# Side-chain edits in a minibinder against a Bacillota antitoxin

The target was a ribbon-helix-helix domain protein from Bacillota, the antitoxin component of a toxin-antitoxin system.

Target sequence: MRRNAYAAKLMAAKGAVSAHQKKELVHRCLTTVYQASAVALHEVYGFGPDRIDRFRDAMEAVILEYGDLLDSVDADYADEKLERRYKAIMGRNSP

Starting binder sequence: SPRERIEEIFDRFAERRRELVDQVREAVRDLSPEDQREILRTFSLSLAAAEIFLMVVAQNGGADDVEAAFELVMSILSRTVSLLKQ

Computed backbone of the complex, before any changes:
């Protein structure tokens, strides 16, 4: 194995590790947001395990729908749909 | 008013969302297109999760609670972007 072939193999391995590390960072980000949210809801508003479970299930359902829109359309559309859903709820609950 | 303050916080979130996504795009520019898409997708899901949390807080508390929640999720998201840039 020539030095150039070895160097190319090392560079490819470094690239794969870098991508993996960045994937782990964003996955950890998602997990941390969820966990911090659940803890905050418990600490501030007294959400018990049953309400936390329902929150988790509802969040996962919304995130899955959002992910589907990201894949099938784009981020701008996915963002707009989530915002419209929020505004409809707030408008329905306002006078 | 409290309602106006909450709306302003969500406007700030939308602005910060755009800025953070742009930074993530730059941080992964050297990766394959497939890896760029996957990382951006997962980060976008984190942003959506954060916004859902803010919505729940807005329904349970006032503007002070929403502001505190905004700062919490922004610290998590911003730290992640900072790490991605290394």
């Amino acid at each position: 194995m020539r030095r150039n072939a070895y160097a190319a193999k090392l560079m490819a391995a470094k690239g794969a590790v870098s991508a993996h590390q960045k994937k782990e960072l964003v996955h950890r980000c998602l997990t941390t947001v969820y966990q911090a949210s659940a803890v905050a809801l418990h600490e501030v508003y007294g959400f018990g395990p049953d309400r936390i479970d329902r929150f988790r299930d509802a969040m996962e359902a919304v995130i899955l729908e959002y992910g589907d829109l990201l894949d099938s359309v784009d981020a701008d559309y996915a963002d707009e749909k989530l915002e419209r859903r929020y505004k409809a709820i707030m408008g329905r609950n306002s006078p | 008013s409290p309602r106006e303050r909450i709306e302003e916080i969500f406007d700030r979130f939308a602005e910060r969302r755009r800025e953070l996504v742009d930074q993530v795009r730059e941080a992964v520019r050297d990766l394959s297109p497939e890896d760029q898409r996957e990382i951006l997708r997962t980060f976008s899901l984190s942003l959506a999760a954060a916004e859902i949390f803010l919505m729940v807080v807005a329904q349970n508390g006032g503007a002070d609670d929403v502001e505190a929640a905004f700062e919490l999720v922004m610290s998590i998201l911003s730290r992640t972007v900072s790490l991605l840039k290394q």

All structures and binding effects described here came from computational prediction, and none was measured.

## Round 1: F43L

With F43L, the binder was predicted to bind about as well as the starting design, which remained the working design. F43, in the binder's second helix, had rested against target V26, whereas the smaller leucine only grazed it. The aromatic ring's contact therefore seemed dispensable.

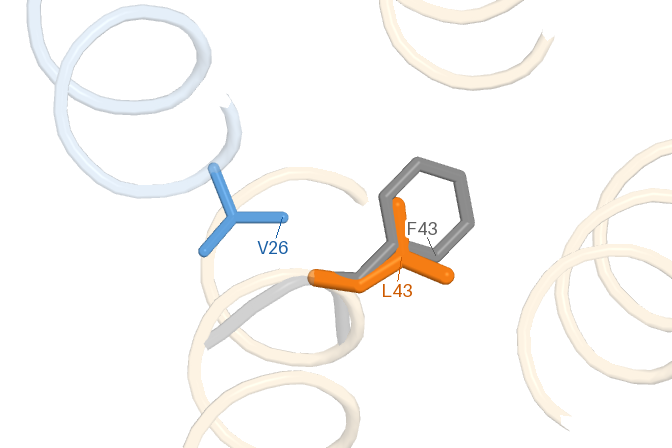
F43L beside target V26, with the old side chain in gray, the new one in orange and target residues in blue. Throughout, dashed lines are the polar contacts of just the one model drawn; a bond that most other predictions lack is treated as absent in the text.

## Round 2: S46T and V57A

The calculation was indifferent to S46T with V57A, and neither was kept. In the second helix, binder S46 had touched target L30 and hydrogen-bonded to its backbone. Threonine lost that bond but reached target C29 and V33 as well as L30, perhaps an even exchange of polar for nonpolar contact. Binder position 57 lay at the margin, only brushing target Y45 before and after.

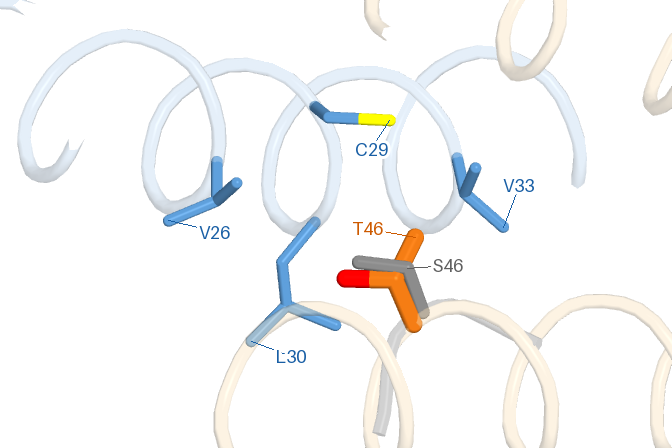
S46T with target V26, C29, L30 and V33.

## Round 3: T80I

T80I left predicted binding essentially unchanged and was set aside. In the binder's third helix, threonine had met target V26 and C29, while isoleucine met L25 and C29. The more hydrophobic side chain apparently shifted the contact without improving it.

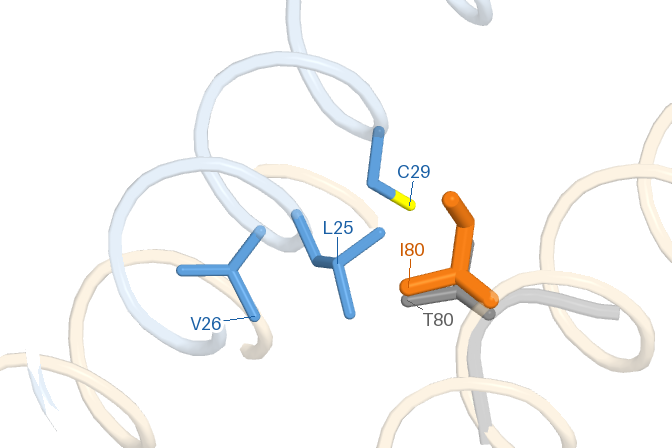
T80I with target L25, V26 and C29.

## Round 4: P2E and A14R

The binder carrying P2E and A14R was predicted to bind better and became the working design. Both edits lay in the first helix. Position 2 had no lasting contact with the target as either residue. A14 had none either, but arginine reached target E83. A long, positive side chain suits an acidic neighbor, although no salt bridge was identified. This contact was a plausible source of the gain, but the edits were not tested separately.

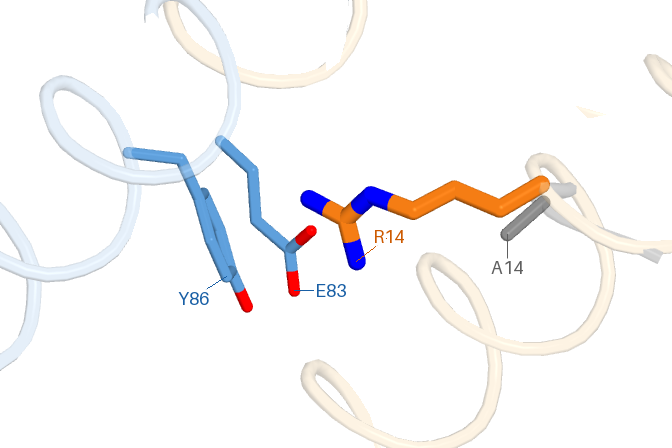
A14R with target E83 and Y86.

## Round 5: R17Y and R41Y

R17Y with R41Y was disfavored by the calculation, so both arginines stayed. Binder R17, in the first helix, had formed a salt bridge with target D79, and R41, in the second, had formed one with target D71. The tyrosine at 17 hydrogen-bonded to target Y66 and D79, and the one at 41 lay against target G67, L70 and D71. These neutral rings may have failed to compensate for lost charge pairing, though this round could not show which position mattered.

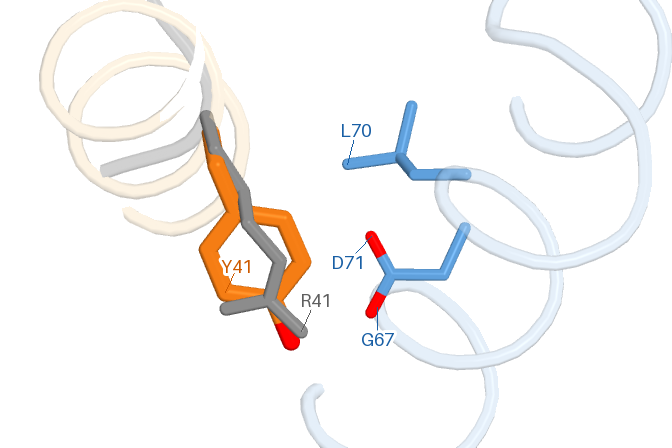
R41Y with target G67, L70 and D71.

## Round 6: D65S

D65S was predicted to bind worse and was discarded. Binder D65, in the third helix, had hydrogen-bonded to target Y45, which the shorter serine scarcely reached. Binder N60 also lost contact with target F47. A carboxylate is a good acceptor for a tyrosine hydroxyl, and this bond probably helped secure that end of the interface.

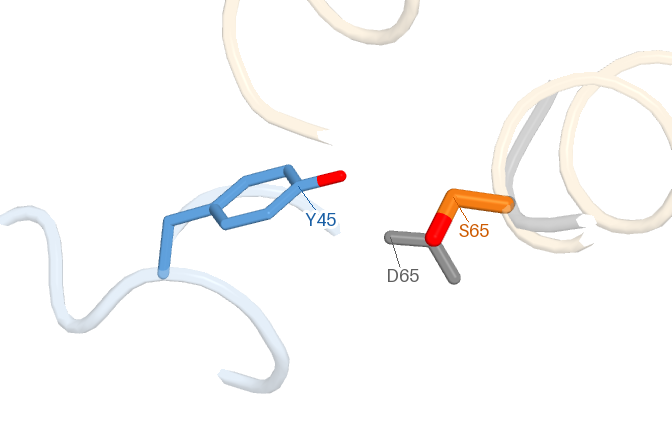
D65S beside target Y45.

## Round 7: A27Q

Predicted binding hardly moved with A27Q, and alanine was retained. This residue in the binder's first helix hydrogen-bonded to target K22 through its backbone, and glutamine did the same. A main-chain bond can survive a change of side chain, which probably explained the tolerance.

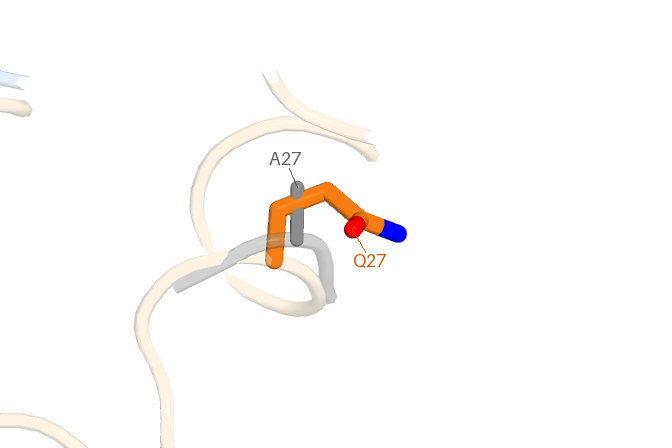
A27Q, with no target residue near enough to be drawn.

## Round 8: I52V

The calculation favored I52V, and it joined the working design. At this second-helix position, both isoleucine and valine nestled against target M59 and V62. Elsewhere, binder M55 lost contact with target L82. Valine keeps the branched, nonpolar shape with one carbon fewer and may have fitted more comfortably, but the contacts alone did not explain the gain.

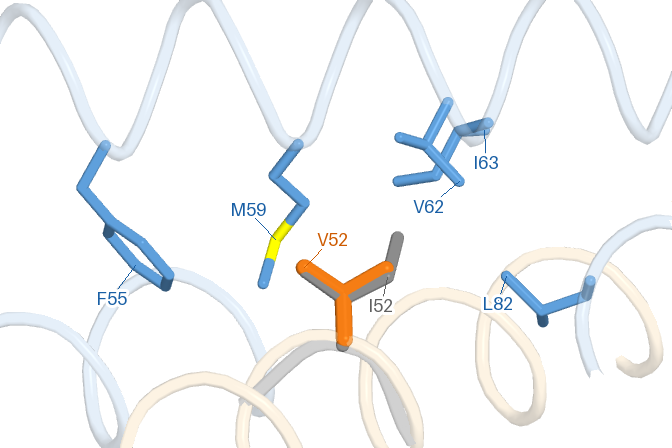
I52V among target F55, M59, V62, I63 and L82.

## Round 9: S46Y and L72M

Together, S46Y and L72M were predicted to bind far worse, and both were dropped. Tyrosine at binder position 46 gave up serine's hydrogen bond to the target L30 backbone and spread across target V26, C29, L30 and V33. In the third helix, methionine at 72 pressed against target A36, which leucine had only skimmed. Binder I39 and T80 both lost contact with target V26.

Threonine had lost the same hydrogen bond in round 2 without a predicted penalty, so crowding by the large ring was a likelier explanation. A contribution from L72M could not be excluded.

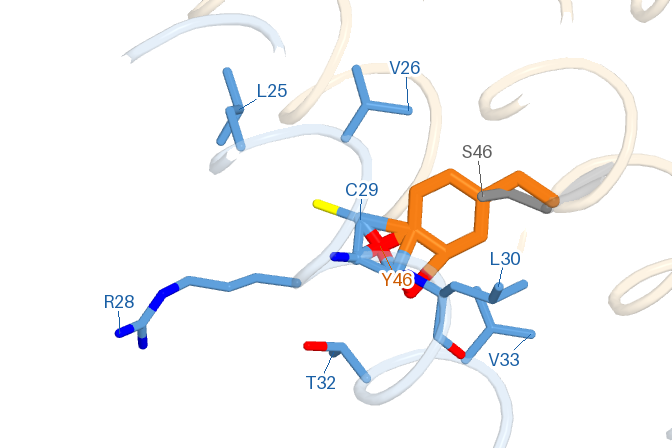
S46Y with the target stretch that includes V26, C29, L30 and V33.

## Round 10: D22E

D22E made no appreciable difference to the prediction and was not adopted. Neither acidic side chain at this position in the binder's first helix engaged the target consistently. Binder R3 came close to the like-charged target R92, with no evident net cost.

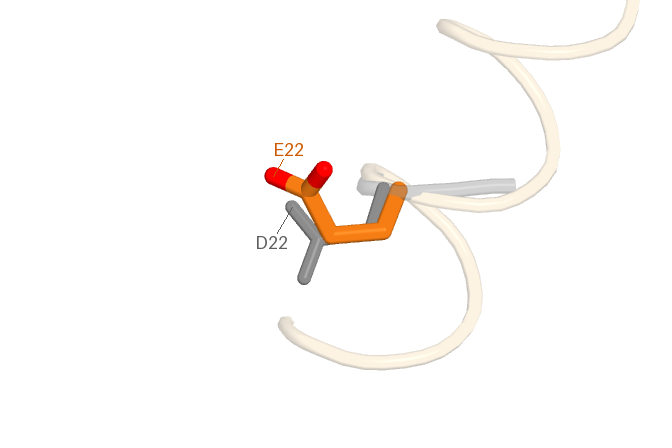
D22E, with no target residue within drawing range.

## Round 11: M55I

The calculation rated M55I about level with the working design, so methionine stayed. In the second helix, binder M55 had leaned on target Y86, and isoleucine touched both Y86 and I89. Either nonpolar side chain seemed adequate here, and the added contact brought no predicted advantage.

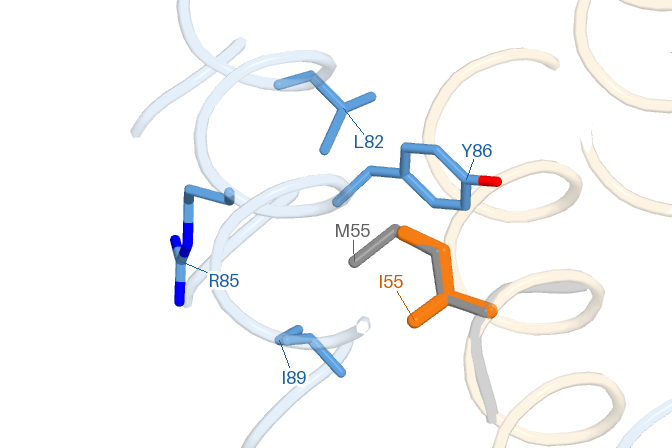
M55I with target L82, R85, Y86 and I89.

## Round 12: R17H

R17H was predicted to bind much as before and was not carried forward. Histidine lost the binder's salt bridge to target D79 and made only glancing contact with target Y66 and D79. The bridge thus appeared expendable, which pointed toward R41Y as the costlier edit in round 5, although tyrosine at 17 might have had drawbacks of its own.

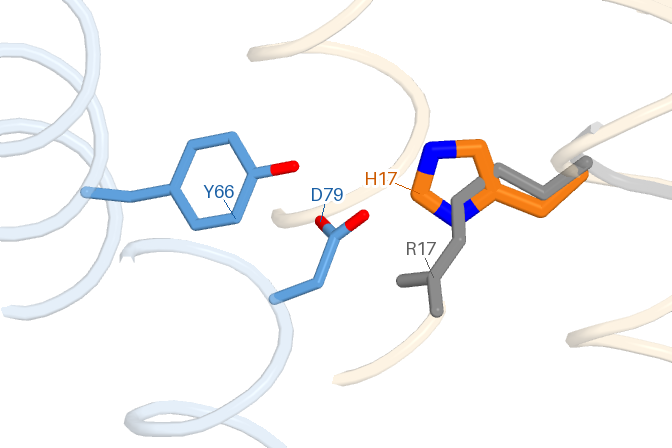
R17H with target Y66 and D79.

## Round 13: L45V

Neither favored nor disfavored by the calculation, L45V was passed over. Valine in the binder's second helix preserved leucine's contacts with target L30 and I63, while binder A49 lost touch with I63. This hydrophobic patch appeared to accept either size.

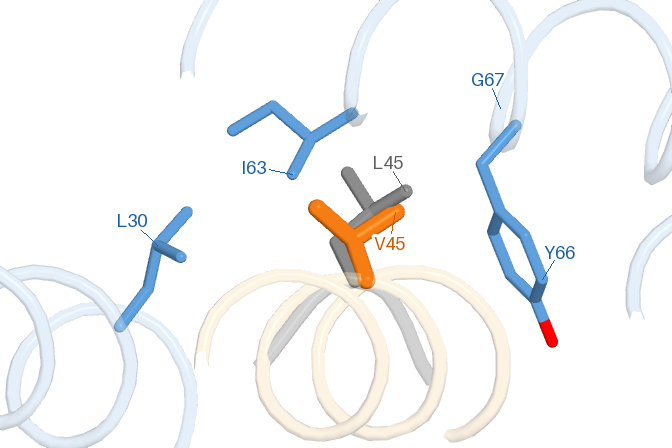
L45V with target L30, I63, Y66 and G67.

## Round 14: R3K and R41L

The combination of R3K and R41L was predicted to bind worse, leaving the working design unchanged. Binder R3, in the first helix, had hydrogen-bonded to target S94, whereas lysine merely brushed target M90. Binder R41 had lain along target G67, L70 and D71, but leucine kept only the L70 contact and could not form the salt bridge to D71.

Both disfavored designs that replaced R41 had lost this bridge, suggesting that it mattered. Each also carried another edit, so its role was never isolated.

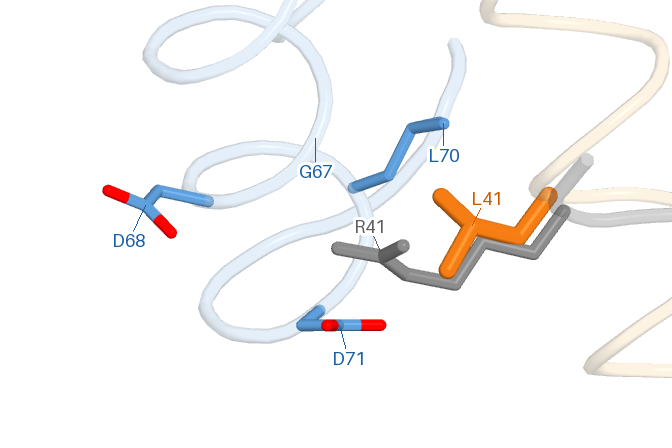
R41L with target G67, D68, L70 and D71.

## Round 15: I39Q and A58I

I39Q with A58I was favored by the calculation, and both second-helix edits entered the working design. Binder I39 had contacted target K22, K23 and V26, while glutamine kept only K23. Binder D30 gained a salt bridge to target K22, and binder E38 lost one to target K23. At position 58, alanine had hardly reached target M90, but isoleucine settled against both Y86 and M90.

The larger side chain at 58 plausibly filled a nonpolar gap, and a polar one at 39 may have suited the neighboring lysines. The gain could not be assigned to either alone.

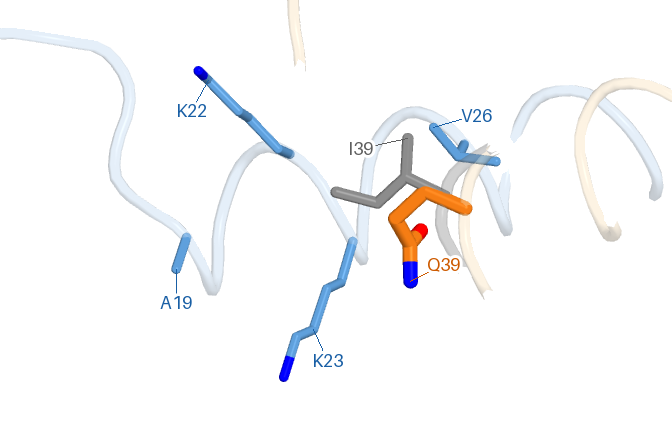
I39Q with target A19, K22, K23 and V26.

## Round 16: A27E

A27E produced no clear change in predicted binding and was left out. As with glutamine in round 7, the binder's backbone hydrogen bond to target K22 persisted. The added negative charge formed no salt bridge with that lysine.

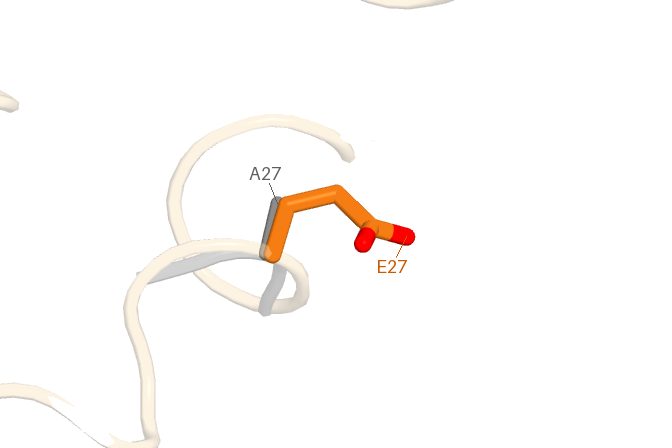
A27E, with no target residue close enough to show.

## The final design

The best design was the one from round 15, carrying P2E, A14R, I39Q, I52V and A58I. It was predicted to bind far better than the starting design, and its interface was modelled with confidence.

Final binder sequence: SERERIEEIFDRFRERRRELVDQVREAVRDLSPEDQREQLRTFSLSLAAAEVFLMVVIQNGGADDVEAAFELVMSILSRTVSLLKQ

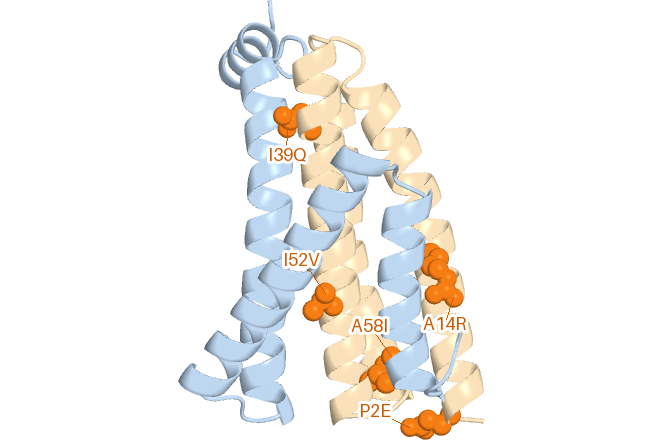
The final complex, with the target in pale blue, the binder in pale orange and side chains that differ from the start as orange spheres.

## What the predictions favored for this target

The modelled interface rested mainly on nonpolar side chains in the binder's second and third helices. Binder L45, A49 and V52 covered target M59, V62 and I63, while binder F53 and V56 met the patch around target L41. Binder I76, T80, L83 and L84 followed the target helix from K22 to V33. Of these positions, only 45, 52 and 80 were varied, and the one preference was for valine over isoleucine at 52.

The predictions also favored isoleucine at binder position 58, against target Y86 and M90, together with glutamine at 39, beside target K23. Arginine at 14 was favored together with glutamate at 2, though its contact with target E83 was not a steady feature of the final model.

Among the binder's polar contacts, the clearest case was for keeping aspartate at 65 to bond with target Y45. Arginine at 41, opposite target D71, also appeared worth keeping, whereas positions 17, 22, 27, 43 and 55 each tolerated a single edit. The calculations argued against shortening D65 to serine and, on the evidence of paired edits, against removing the charge at 41 or placing a bulky ring at 46, where small serine or threonine sufficed.